Researcher: The target is a DUF6294 domain-containing protein from Mycobacterium.

Target sequence: MTPETTFDGDAPYAEPTLDKKQPACKSAPPVDLLSDVRERPVPSPYDVARKWWVWSGVTRVGDCALRDEMLTIRADGTANFFAHVKSSDDADRWVFHGGISLLDVHGVVLWTGPKLVGPPMTWQDEWTTWDEDFTFPTVWFESAAGARINQAHC

Starting binder: QKKKLKEEKKEKKSKAIDYALKAHYLLFLVINNPDSDEKTKKYRFKSALKYIDKVEELIEEIEEIEKQL

Predicted structure:
Amino acid sequence: MTPETTFDGDAPYAEPTLDKKQPACKSAPPVDLLSDVRERPVPSPYDVARKWWVWSGVTRVGDCALRDEMLTIRADGTANFFAHVKSSDDADRWVFHGGISLLDVHGVVLWTGPKLVGPPMTWQDEWTTWDEDFTFPTVWFESAAGARINQAHC
Amino acid sequence: QKKKLKEEKKEKKSKAIDYALKAHYLLFLVINNPDSDEKTKKYRFKSALKYIDKVEELIEEIEEIEKQL
């Protein structure tokens, strides 16, 4: 039996991931990236409730790299995706062809967002910031316990 | 009128918290990855400082709104 991915809705503050080199392949297929442990901060009477998830390590596809990903969602239906990206080829953009999915505690997809296209990256092999706001239906906020980046490619 | 200003203040406060969260995460990565090369540590740190600057800008905007309430 294959173990099923689950997320703890009351998980403690997430430890940041260690930077590790991963093999790169110029013709690598798109990848799915499941979020690490998330932190659920204590609700504030002065602000909307938030959830956020991070992804560990460096993801490499072809000449492109993706790291330091953080997805933040808010109870009012707003969301933000943050990451650092780079390429040694100036024509490249990261694309999440399948968008970002919100998952419940059992790893079941609650909602999937639209395709996301990252910023242009320069041939100078310098990190740049991907910081993108989007929206999701508020009904999913309470059930969201994880996230998955779908079909990330460059 | 004042209702619109109060809504604007609330949105700016929430955005400032979002920027603070990004800065927190980046600093936490610097602290908890001591084996990262110095270029990576510096980049994450400078990125965090840019978000802290954005928090400061929003605080100034919030103070200006409060003068009008």

Modeller: All structures and outcomes here are computed predictions, with no binding measured.

Researcher: What comes of changing the binder's L to D at position 29 and T to Q at position 40?

Modeller: This candidate underperforms in silico, so the starting binder remains the parent, the design to beat. On helix 1, L29 rests against target D68, and aspartate puts a like charge there, probably causing repulsion. On helix 2, Q40 keeps threonine's hydrogen bond to target R67.

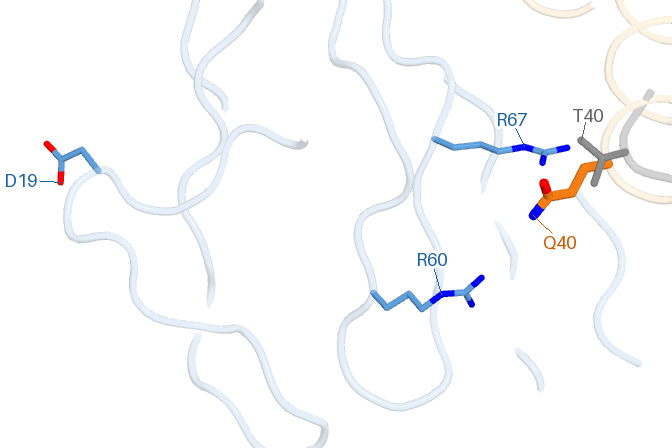
T to Q at position 40, with the old side chain gray, the new one orange, and target D19, R60 and R67 blue. In every panel, a dashed line is a polar contact in that particular model; a bond that most other predictions lack is treated as absent in the text.

Researcher: And K to Q at position 15, with N to R at position 32?

Modeller: Predicted affinity holds level, and the parent stays. These helix 1 residues only graze target D133 and E15, respectively, and their replacements find no lasting partner.

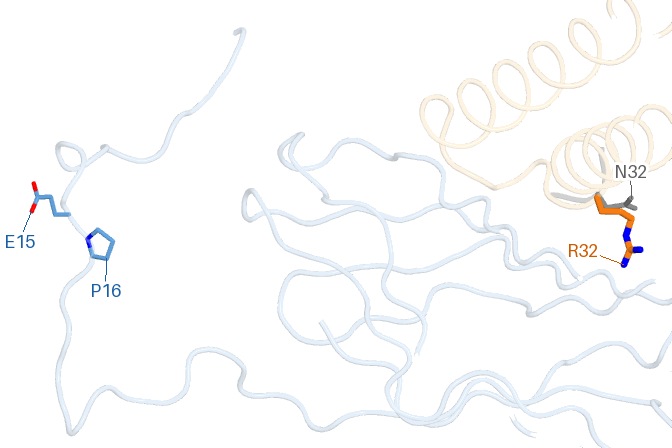
N to R at position 32, with target E15 and P16.

Researcher: What about L to F at position 26 alone?

Modeller: Predicted affinity falls sharply, so leucine stays. L26 sits against target F82, and with phenylalanine the binder cannot be placed reliably. The rigid ring may be too bulky there.

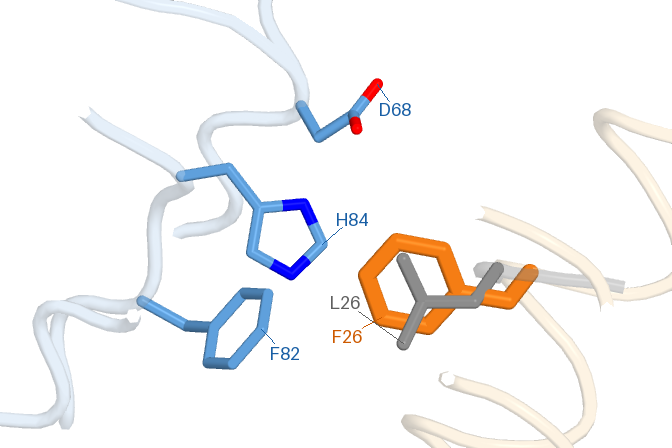
L to F at position 26, with target D68, F82 and H84.

Researcher: How about K to I at position 9 and K to Y at position 13?

Modeller: This candidate outperforms in silico and becomes the parent. Neither helix 1 position holds the target steadily, before or after. Binder Y43 gains a hydrogen bond to target T129, but the contacts offer no clear explanation.

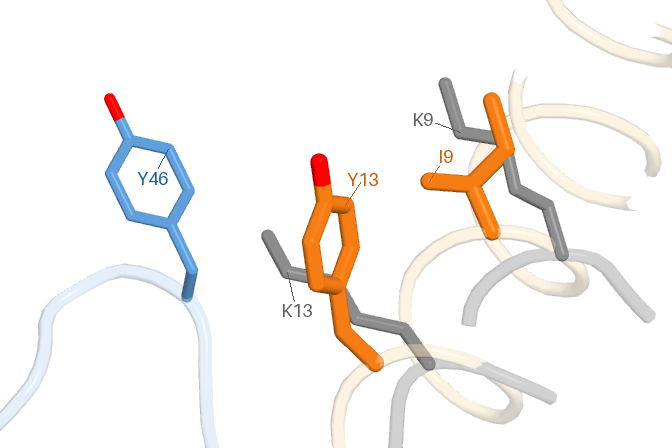
K to Y at position 13 and K to I at position 9, with target Y46.

Researcher: What follows from Y to Q at position 25 and R to Y at position 44?

Modeller: The pair is predicted to weaken binding greatly and is dropped. In the parent, Y25 lies across target V54, D68 and M70, while R44 forms salt bridges with target D19 and D68. No dependable bound arrangement emerges, perhaps because that packing or charge pairing is lost.

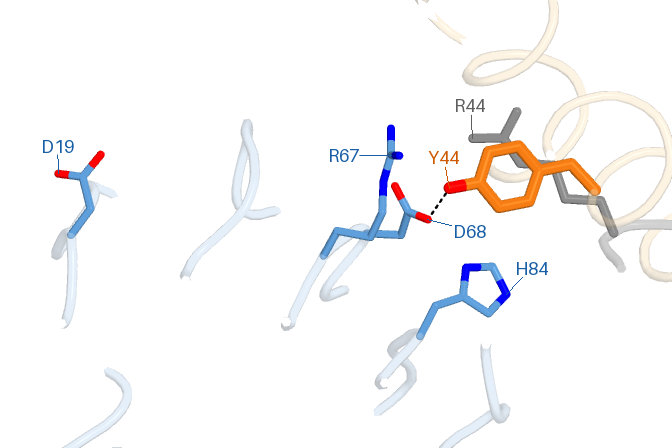
R to Y at position 44, with target D19, R67, D68 and H84.

Researcher: And D to K at position 18, L to Y at position 21 and S to P at position 47?

Modeller: That is a far poorer predicted binder, with uncertain placement, and the parent stands. Each substitution is suspect. Lysine reverses a charge paired with target R50 and R74, and tyrosine may crowd leucine's spot against target W52 and M70. Proline removes the hydroxyl bonded to target H84 and could distort helix 2.

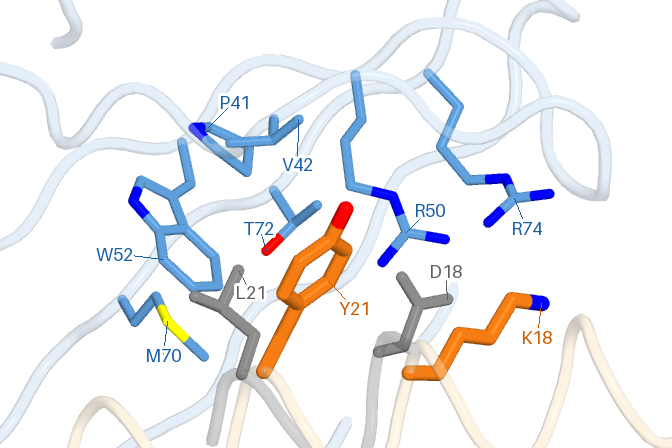
L to Y at position 21 and D to K at position 18, with target residues including R50, W52, M70 and R74.

Researcher: What about L to M at position 26 and N to S at position 33?

Modeller: Predicted binding is essentially unchanged, so neither is kept. M26 retains leucine's contacts with target F82 and H84 and reaches D68, suggesting that a flexible chain fits where a ring does not. In the binder's loop, serine gives up asparagine's contacts with target L18 and D19.

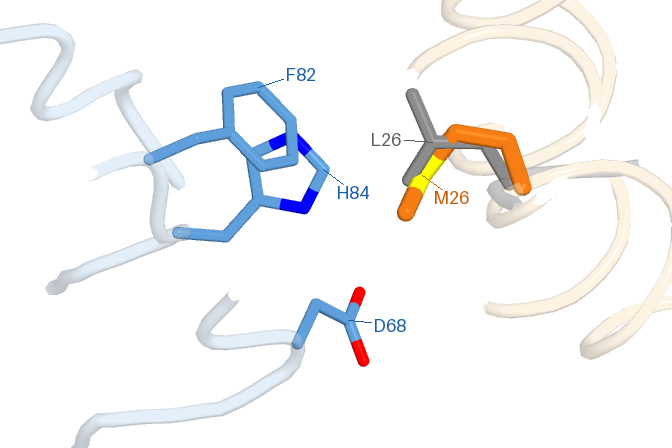
L to M at position 26, with target D68, F82 and H84.

Researcher: How do F to V at position 28, L to W at position 29 and N to A at position 32 fare?

Modeller: They underperform badly in silico and are discarded. V28 keeps target Y13 but loses P16, and A32 also meets that tyrosine. W29 leaves target D68 for Y13, A14, E15 and S56. These contacts don't explain so large a drop.

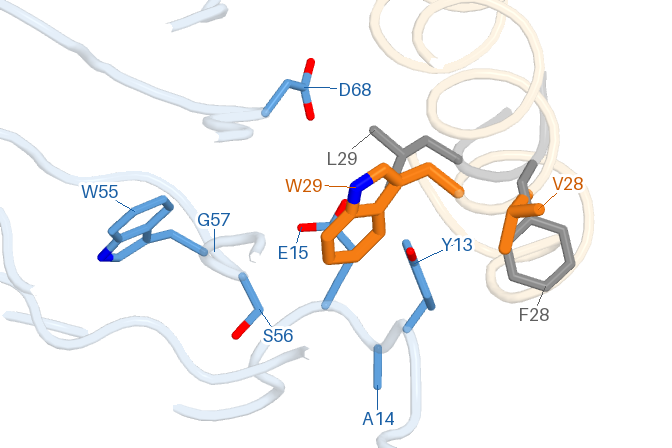
L to W at position 29 and F to V at position 28, with target residues including Y13, A14, E15, S56 and D68.

Researcher: And S to N at position 14 alone?

Modeller: Predicted affinity rises, giving a new parent. Serine hydrogen-bonds to target D47 and R50. Asparagine keeps R50 and bonds to the target backbone at Y46 and V48, while its own backbone gains target R74. The longer amide probably suits this loop's exposed backbone. The binder also shifts, pairing its E11 with target R74.

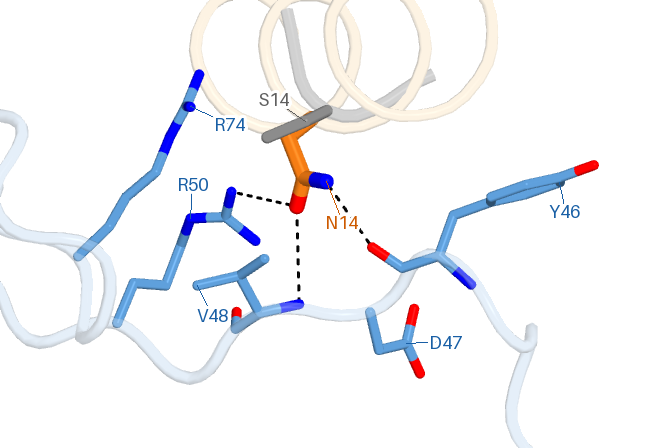
S to N at position 14, with target Y46, D47, V48, R50 and R74.

Researcher: What about K to R at position 15 and L to H at position 29?

Modeller: Together they are predicted to weaken binding, so the parent stays. R15 preserves lysine's salt bridge to target D133, but the more polar H29 scarcely reaches target D68. Hydrogen bonds elsewhere also rearrange, leaving the cause uncertain.

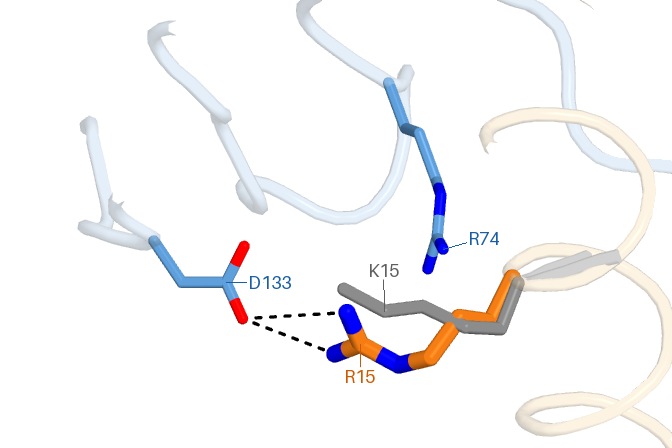
K to R at position 15, with target R74 and D133.

Researcher: And T to I at position 40, with Y to F at position 43?

Modeller: This is a better predicted binder, and both carry forward. These helix 2 residues give up hydrogen bonds to target R67 and the W127 backbone. As the binder shifts, I40 lies against target R67 and W127, and F43 adds target T128 to H84 and W127. This patch seems to favor nonpolar packing, though neither substitution is isolated.

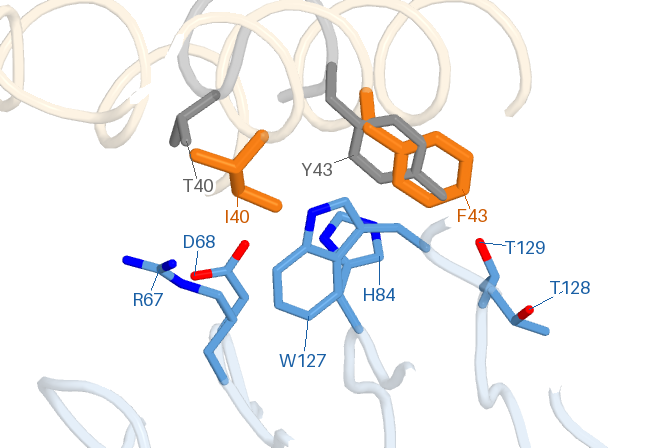
Y to F at position 43 and T to I at position 40, with target residues including R67, H84, W127 and T128.

Researcher: What happens with Y to L at both positions 25 and 51?

Modeller: The candidate ties in silico, and the parent remains. L25 keeps only target M70 from tyrosine's partners. L51 still touches target F82 but loses the hydrogen bond to D131. Neither ring appears essential.

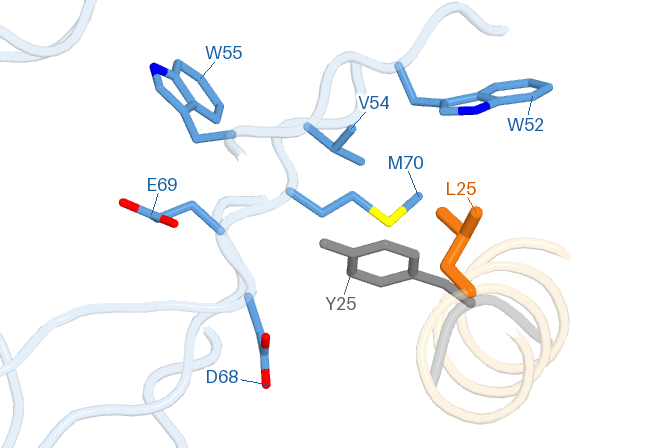
Y to L at position 25, with target residues including V54, D68, E69 and M70.

Researcher: How about K to E at position 3, S to V at position 47 and I to T at position 59?

Modeller: The trio is predicted to strengthen binding and makes the new parent. V47 trades serine's hydrogen bond to target H84 for packing against F82, while binder positions 3 and 59 have no stable target contact either way. Valine covering an aromatic surface is a plausible cause, but the others may contribute.

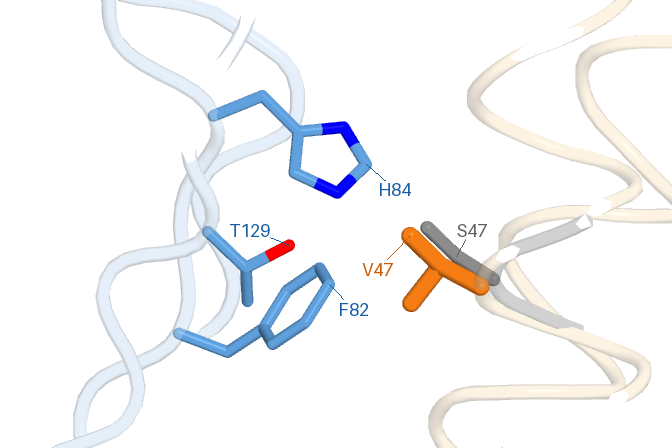
S to V at position 47, with the old binder overlaid on the new pose, beside target F82, H84 and T129.

Researcher: And K to F at position 10, N to V at position 14 and I to W at position 40?

Modeller: Predicted affinity falls steeply, and none is kept. F10 spreads from target Y46 onto D47, and W40 adds target D68 and H84. V14 cannot make asparagine's side-chain hydrogen bonds to target Y46, V48 and R50. That loss may matter, as may the added bulk.

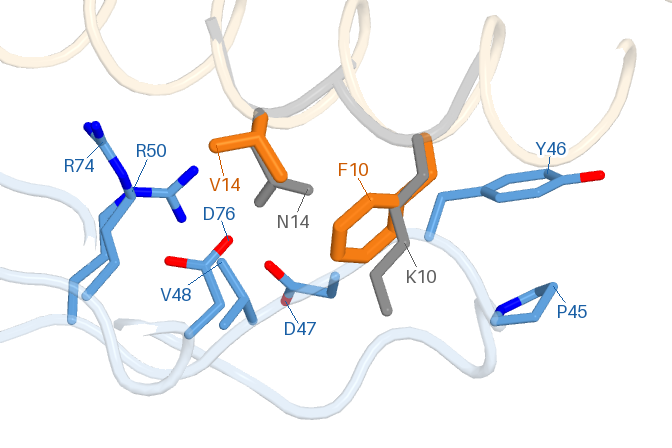
N to V at position 14 and K to F at position 10, with target residues including Y46, D47, V48, R50 and R74.

Researcher: What about I to V at position 17 and Y to R at position 25?

Modeller: Predicted binding stays about level, leaving the parent in place. V17 still meets target R50. R25 loses target D68 but keeps V54 and M70, presumably through its hydrocarbon stem.

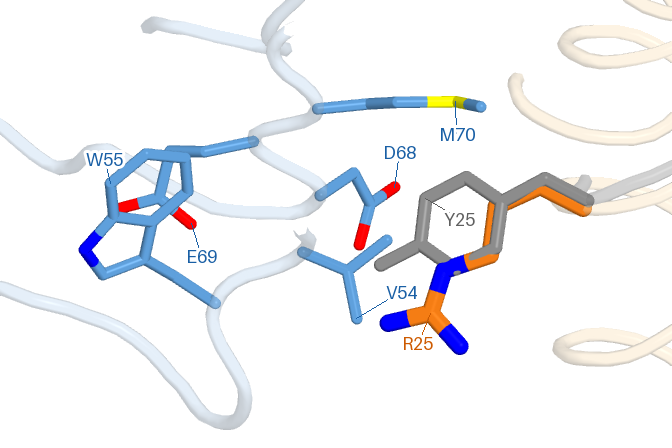
Y to R at position 25, with target residues including V54, D68 and M70.

Researcher: And F to W at position 28, with N to F at position 33?

Modeller: It is a comparable predicted binder and is not adopted. W28 loses phenylalanine's contact with target Y13, and loop position 33 has no consistent partner before or after.

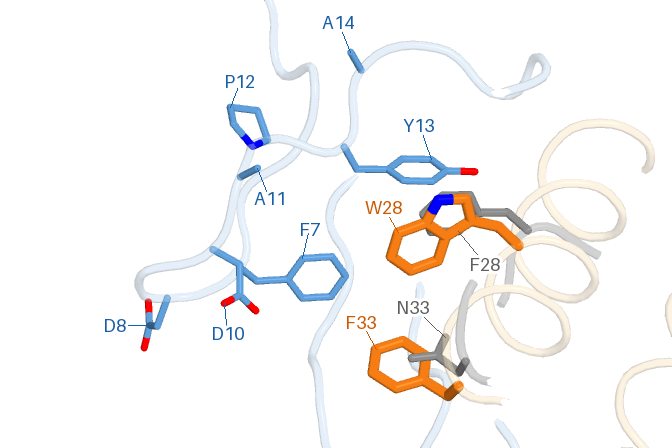
N to F at position 33 and F to W at position 28, with target residues including P12, Y13 and A14.

Researcher: Which design is best overall?

Modeller: The current parent, a far better predicted binder than the start. It carries E3, I9, Y13, N14, I40, F43, V47 and T59.

Final binder: QKEKLKEEIKEKYNKAIDYALKAHYLLFLVINNPDSDEKIKKFRFKVALKYIDKVEELTEEIEEIEKQL

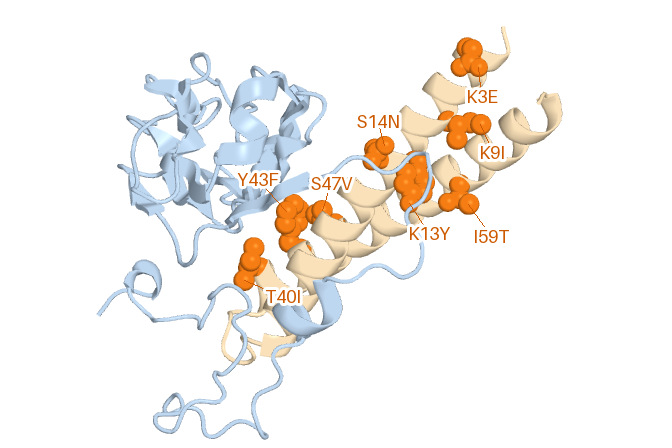
The final complex, with the target pale blue, the binder pale orange and side chains that differ from the start as orange spheres.

Researcher: What does this target want from a binder?

Modeller: On helix 1, the predictions favor asparagine at position 14, bonding to the target's Y46 to V48 loop and R50. It is the only gain traced to a single substitution. The best design also keeps complementary charges: binder D18 with target R50 and R74, binder K22 with target D131, and, on helix 2, binder R44 with target D68.

Elsewhere they favor nonpolar side chains. Binder L21 covers target W52 and M70, while binder L26, I40, F43 and V47 cover the surface around target F82, H84 and W127. Binder position 25 appears to accept tyrosine, leucine or arginine, and position 26 methionine.

Avoid phenylalanine at binder position 26. The predictions also caution against valine at 14, lysine at 18, proline at 47, large rings at 21 or 40, and replacing L29 or R44, though each of those appears only alongside other substitutions.